The target was a bacterial HicB family antitoxin of a type II toxin-antitoxin system.

Target sequence: MADYVYTIALEREEDGGFHAFWLALKGCHAPGDTLEEAIANVREAIALYLERRVEDGEEIPQEALLFQPLRIAV

Starting nanobody (VHH), numbered sequentially along the chain: QVQLAETGGGLVQPGGARTLSCAASESNIKFYGMGWYRQAPGKPRELVAEILDGGAEIYGDSLKGRFTISRDNAANTVNLQMNNLAPEDTALYYCNAARRTGGGRRDYWGQGTQVTVSS

Predicted structure:
Amino acid sequence: MADYVYTIALEREEDGGFHAFWLALKGCHAPGDTLEEAIANVREAIALYLERRVEDGEEIPQEALLFQPLRIAV
Amino acid sequence: QVQLAETGGGLVQPGGARTLSCAASESNIKFYGMGWYRQAPGKPRELVAEILDGGAEIYGDSLKGRFTISRDNAANTVNLQMNNLAPEDTALYYCNAARRTGGGRRDYWGQGTQVTVSS
Repeated sequence: MADYVYTIALEREEDGGFHAFWLALKGCHAPGDTLEEAIANVREAIALYLERRVEDGEEIPQEALLFQPLRIAV
Repeated sequence: QVQLAETGGGLVQPGGARTLSCAASESNIKFYGMGWYRQAPGKPRELVAEILDGGAEIYGDSLKGRFTISRDNAANTVNLQMNNLAPEDTALYYCNAARRTGGGRRDYWGQGTQVTVSS
């Protein structure tokens, strides 16, 4: 069993609820009524995707992100 | 255990749209991650889209946001809306149902429906 670490993005939706996005694969995302649900749902999708890629002997997504806060004077 | 039947294939002109539908029987799709795969001649089968019971969606990298998957647990169906179709989308499209068991992932497949994009 291998552990992988990936970064997700979370957005609050206009109607309430949350949406989680897997940053290493933009097509992978999940909703939830709570933050906890959105995280759990995207975790499940990531796990299934990785499991299939590993079984097929294919490369898994690599996270190559850098985050830089910018101060903007207005 | 689950049986899957695809409909909606056919000939489509470039730029066109089409909805594929997959009807499930012998089991309820709420117990499965449902999805669509495609295979063009001479190419390996590739993921198009997958949707889990909790609403998580996974799309293949090559789709550029043109395809949308949805599931209807009450009707026991899963649909794939395809927009702005191009010749490279020509393939045999398969419905898939998958669930995890204690021994790993188990997949069930439909027979496939052909989508052909040409003028």

All structures and outcomes below were predicted computationally, and none was tested by experiment.

## Step 1: position 58

The CDR2 edit p.Ile58Thr was disfavored by the calculation relative to the starting design. Binder Ile58 had rested against target Cys28 and Ala45, whereas the variant could not be placed reliably on the target. Threonine is smaller and more polar, so it may have filled this nonpolar site less well. The starting design remained the template.

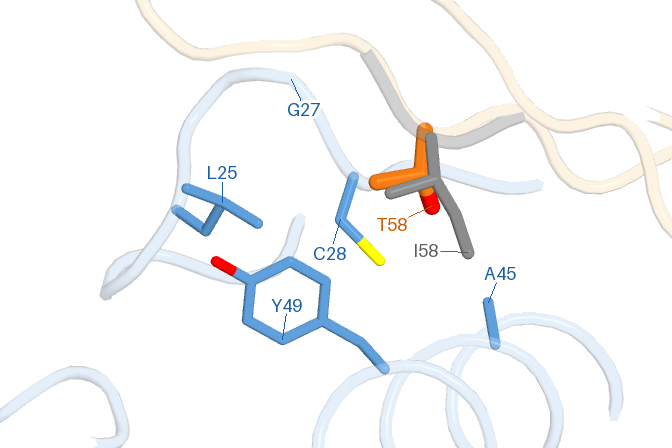
Close-up of p.Ile58Thr laid onto the template's pose near target Cys28, Ala45 and Tyr49, with the old side chain gray, the new one orange and target residues blue. Here and below, any dashes link polar atoms that lie close in one sampled model; a bond that most other predictions lack is treated as absent in the text.

## Step 2: positions 50 and 52

With p.Glu50Gln + p.Leu52Phe, both in CDR2, predicted affinity rose sharply. Binder Glu50 had formed a salt bridge with target Arg52, while the neutral Gln50 lay against target Leu48. Binder Phe52 covered the same helical patch as the leucine had (target Glu44, Ala45 and Leu48), but with a broader side chain. Elsewhere, binder Ile58, Ala98 and Arg100 gained contact with target Tyr49, Leu48 and Ala47, respectively.

Better burial of target Leu48 may have outweighed the lost salt bridge, although this step could not apportion the gain between the edits. The variant became the template.

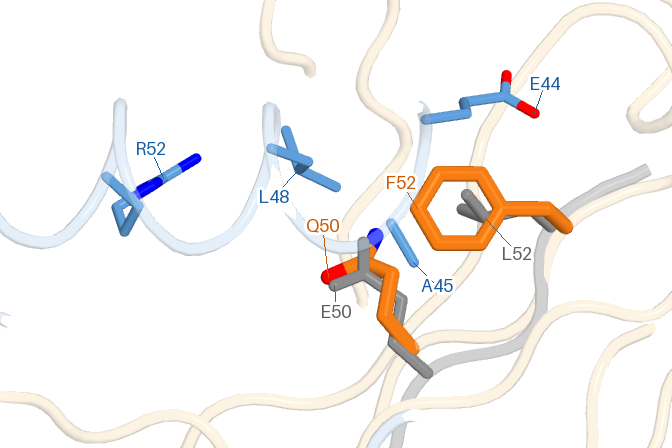
The edits p.Glu50Gln + p.Leu52Phe beside target Glu44, Ala45, Leu48 and Arg52.

## Step 3: position 58

The design carrying p.Ile58Met was predicted to bind more tightly than the template. Ile58 had touched target Cys28 and Tyr49, and Met58 reached Ala45 and Leu48 as well. A longer, flexible, nonpolar side chain appeared to suit this space between a target strand and helix. In the binder framework, Pro44 met target Glu58 and Arg45 formed a salt bridge with target Glu55, while binder Arg100 left target Ala47. Met58 was carried forward.

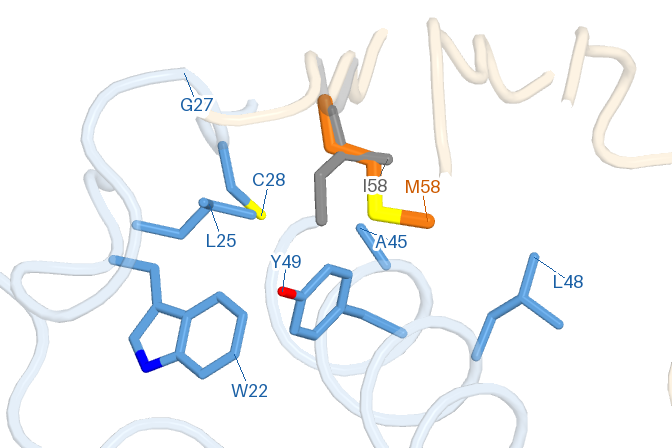
The edit p.Ile58Met among target Cys28, Ala45, Leu48 and Tyr49.

## Step 4: position 100

In CDR3, p.Arg100Tyr produced a large predicted loss. Binder Arg100 had formed a salt bridge with target Glu51, which an uncharged tyrosine cannot reproduce. No dependable model of the complex emerged, so the importance of that charge pair could only be inferred. The template was unchanged.

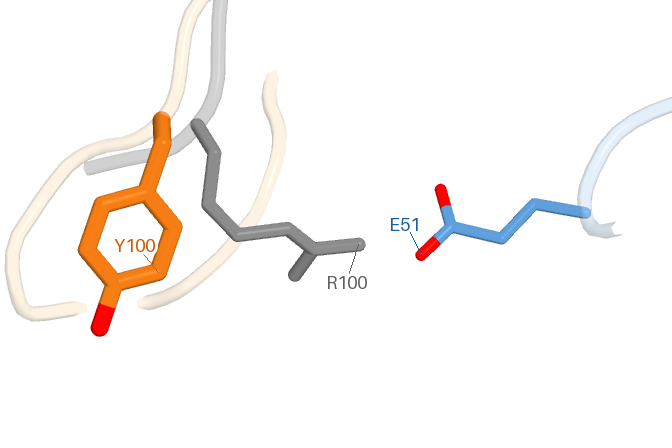
The edit p.Arg100Tyr superimposed on the template's pose, with target Glu51.

## Step 5: position 52

The reversion p.Phe52Leu was expected to reduce affinity greatly. Leu52 still touched target Glu44 and Ala45 but no longer reached Leu48. Also lost were the contact of binder Ala98 with target Leu48, the salt bridge from binder Arg45 to target Glu55, and a hydrogen bond from binder Asn96 to target Arg52. Binder Tyr59 gained packing on target Gly27, but binder Asp53 came near the similarly charged target Glu44.

This single edit showed that phenylalanine mattered in the current template, perhaps because its ring helped seat the binder along the helix. Phe52 was retained.

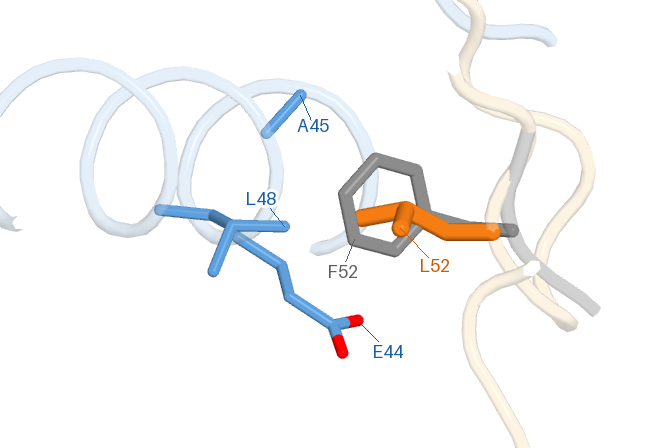
The edit p.Phe52Leu against target Glu44, Ala45 and Leu48.

## Step 6: positions 57 and 100

The pair p.Glu57Asp + p.Arg100Asn was strongly disfavored by the calculation. Binder Glu57 had packed against target His29 and shared a backbone hydrogen bond with it, and binder Arg100 had paired with target Glu51. The variant's position on the target was uncertain. Removing the positive charge was a plausible cause, as in step 4, but shortening residue 57 could also have contributed. Neither edit was kept.

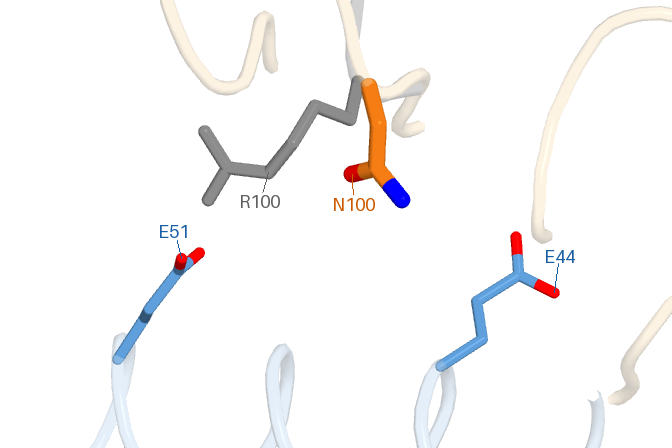
The edit p.Arg100Asn overlaid on the template's pose near target Glu44 and Glu51.

## Step 7: positions 54 and 98

Predicted affinity fell steeply with p.Gly54Leu + p.Ala98Asp. In the template, the backbone of binder Gly54 hydrogen-bonded to target Asn41, and binder Ala98 touched target Leu48. The variant gave no trustworthy binding geometry. Aspartate would have set a charge against a hydrophobic side chain, and leucine might have restricted the CDR2 loop, but these effects were not separable. The template stood.

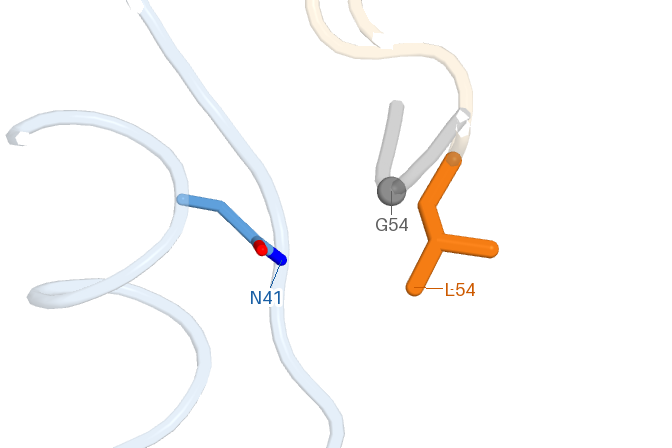
The edit p.Gly54Leu placed on the template's pose beside target Asn41.

## Step 8: positions 55 and 57

The variant with p.Gly55Tyr + p.Glu57Thr was predicted to bind much more weakly. Binder Gly55 had only grazed target His29, Ala30 and Pro31, whereas Tyr55 packed on Pro31, and binder Ala56 gained contact with target Asn41. Thr57 preserved the backbone hydrogen bond to target His29 but lost the packing against it.

These modest contact changes did not readily explain so large a loss. Replacing a glycine may have strained the loop. Both edits were discarded.

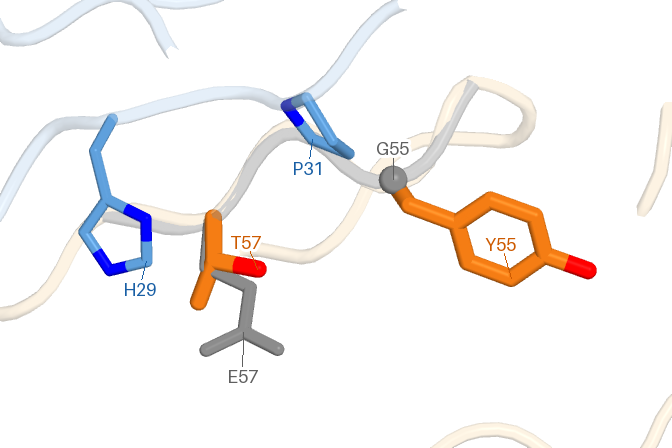
The edits p.Gly55Tyr + p.Glu57Thr next to target His29 and Pro31.

## Step 9: position 56

A large predicted loss followed p.Ala56Met in CDR2. Binder Ala56 had sat against target Ala30, and the methionine variant could not be positioned with confidence. Since both residues are nonpolar, size was the likelier problem: the close approach to the target strand probably left little room for a long side chain. The template kept Ala56.

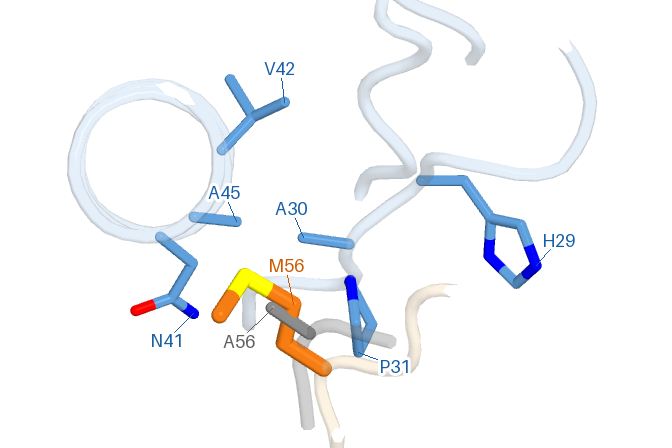
The edit p.Ala56Met with target His29, Ala30, Pro31, Asn41, Val42 and Ala45.

## Step 10: position 52

The calculation heavily disfavored p.Phe52Ile. Binder Phe52 had spanned target Glu44, Ala45 and Leu48, but no reliable complex was obtained with isoleucine. Together with step 5, this suggested that hydrophobicity alone was insufficient and that the reach or flat shape of the ring was needed. The edit was not adopted.

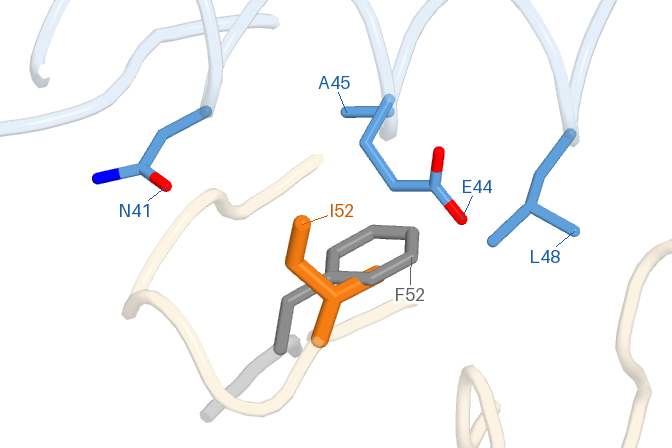
The edit p.Phe52Ile near target Asn41, Glu44, Ala45 and Leu48.

## Step 11: positions 50 and 58

Combining p.Gln50Val + p.Met58Gln was expected to reduce affinity substantially. Binder Gln50 had packed on target Leu48, which the shorter Val50 scarcely reached. Gln58 kept contact with target Cys28 and Tyr49, added Leu25 and hydrogen-bonded to the backbone of Ala45, but lacked methionine's packing on Ala45 and Leu48. The framework contacts of binder Pro44 and Arg45 with target Glu58 and Glu55 also disappeared.

Both edited positions thus withdrew from target Leu48, and a new hydrogen bond apparently did not compensate. The template stayed as it was.

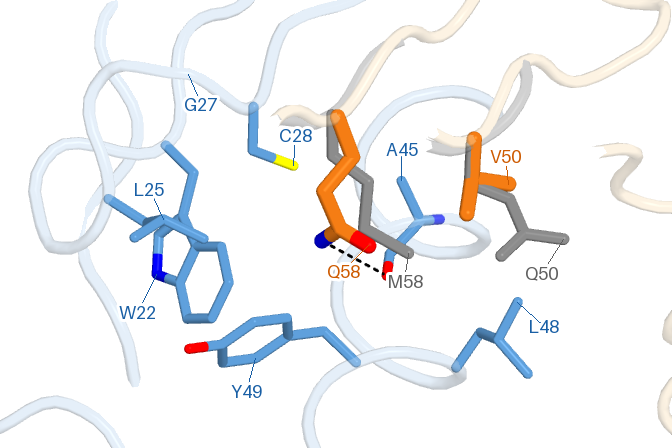
The edits p.Gln50Val + p.Met58Gln with target Leu25, Cys28, Ala45, Leu48 and Tyr49.

## Step 12: position 107

With the CDR3 edit p.Asp107Phe, predicted affinity dropped markedly. Binder Asp107 had formed a salt bridge with target Arg52, despite lying near the negative target Glu55. Phe107 instead packed on target Leu48, Glu51 and Arg52. Binder Arg106 gained a salt bridge to target Glu51, and binder Arg100 touched target Glu44. However, binder Tyr37 lost its hydrogen bond to target Arg52, and binder Pro44 and Arg45 again lost their contacts with target Glu58 and Glu55.

Added packing seemed a poor exchange for the polar partners of target Arg52. Asp107 was retained.

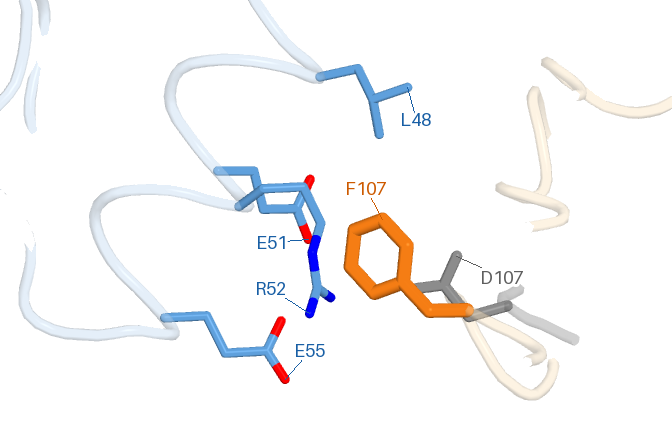
The edit p.Asp107Phe beside target Leu48, Glu51, Arg52 and Glu55.

## Step 13: position 98

The CDR3 edit p.Ala98Val yielded a predicted gain. Like the alanine, binder Val98 packed on target Leu48, and its additional methyl groups probably filled the space more completely. Binder Asp107 also ceased to lie close to target Glu55, which may have eased charge repulsion. This variant became the template.

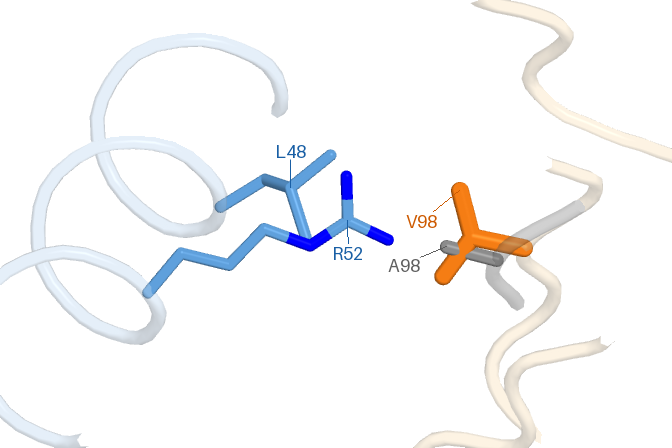
The edit p.Ala98Val with target Leu48 and Arg52.

## Step 14: positions 54 and 59

The design bearing p.Gly54Leu + p.Tyr59Trp was predicted to bind more weakly. Leu54 lost glycine's backbone hydrogen bond to target Asn41 and only brushed that residue and Pro31. Trp59 kept tyrosine's backbone hydrogen bond to target Gly27 and added packing there. Binder Lys64 gained a hydrogen bond to target His29, while binder Arg45 lost its salt bridge with target Glu55.

The lost polar contacts may have outweighed the gains, though neither edit was tested alone. Neither was carried forward.

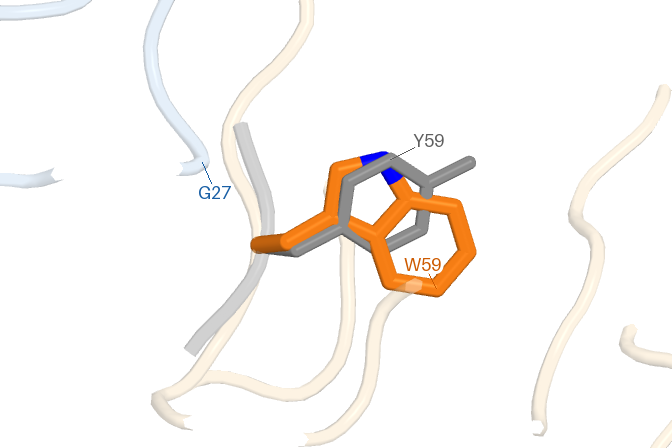
The edit p.Tyr59Trp next to target Gly27.

## Step 15: positions 54 and 100

The edits p.Gly54Glu + p.Arg100Pro led to a large predicted loss. Binder Gly54 and Arg100 had engaged target Asn41 and Glu51, respectively, and the variant's binding mode was unresolved. Glutamate added negative charge facing an acidic target, while proline removed the salt-bridging group and constrained the CDR3 backbone. Either could have been responsible, and the template was unchanged.

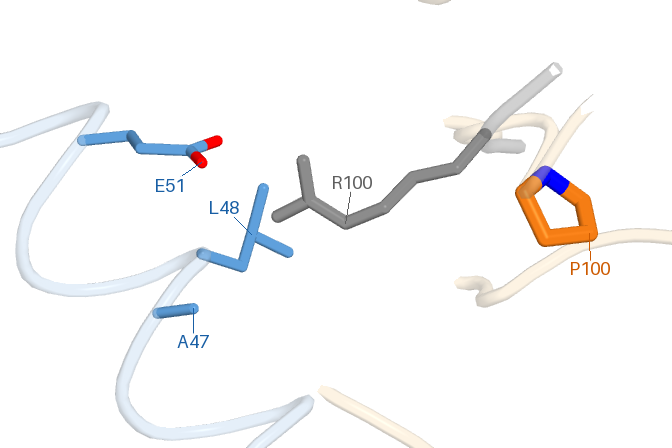
The edit p.Arg100Pro laid onto the template's pose near target Ala47, Leu48 and Glu51.

## Step 16: position 52

The edit p.Phe52Glu was expected to reduce affinity severely. Binder Phe52 had covered target Glu44, Ala45 and Leu48, whereas the variant produced no credible placement. A carboxylate would probably have been repelled by target Glu44 and poorly accommodated against the nonpolar residues beside it. Phe52 remained in the template.

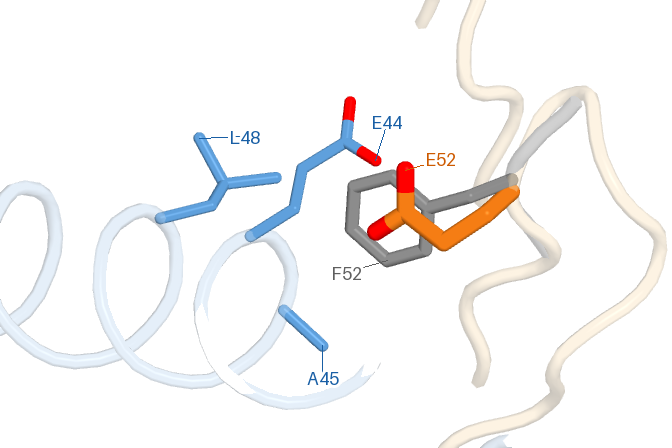
The edit p.Phe52Glu overlaid on the template's pose with target Glu44, Ala45 and Leu48.

## Final design and target preferences

The best design was the template from step 13, carrying p.Glu50Gln + p.Leu52Phe + p.Ile58Met + p.Ala98Val. Its interface was modelled with confidence, and it was predicted to bind far more tightly than the starting design.

Final sequence: QVQLAETGGGLVQPGGARTLSCAASESNIKFYGMGWYRQAPGKPRELVAQIFDGGAEMYGDSLKGRFTISRDNAANTVNLQMNNLAPEDTALYYCNAVRRTGGGRRDYWGQGTQVTVSS

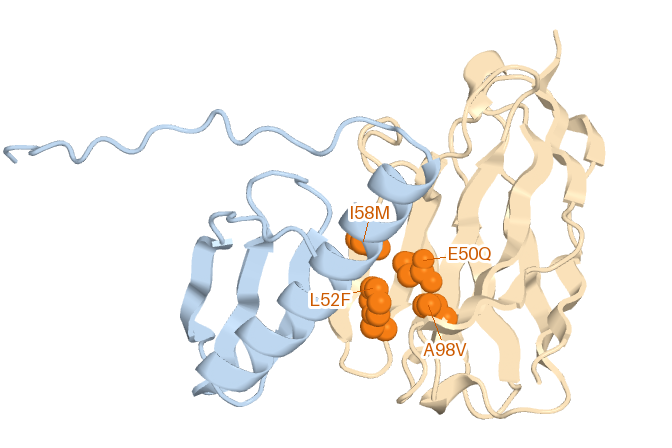
The final complex, with the target pale blue, the binder pale orange and side chains that differ from the start shown as orange spheres.

The predictions favored close packing around target Leu48 and its neighbors Ala45 and Tyr49. On the binder, this meant an aromatic ring at position 52, a long nonpolar side chain at 58 and a compact hydrophobic one at 98. Gln50, never tested alone, also touched target Leu48 and hydrogen-bonded to target Arg52 in the final model.

Beside this patch, the predictions favored complementary charges: binder Arg100 opposite target Glu51, and binder Asp107 opposite target Arg52, which also received hydrogen bonds from binder Tyr37 and Asn96. Binder Arg45 and Arg105 added salt bridges to the acidic helix. CDR2 was held by backbone hydrogen bonds from binder Gly54, Glu57 and Tyr59 to target Asn41, His29 and Gly27, respectively.

The calculations argued against aliphatic or acidic replacements for binder Phe52, polar residues at 58, extra bulk at 56, and removal of the charge at 100 or 107. They also leaned toward keeping binder Gly54 and Gly55, although those were changed only alongside other edits.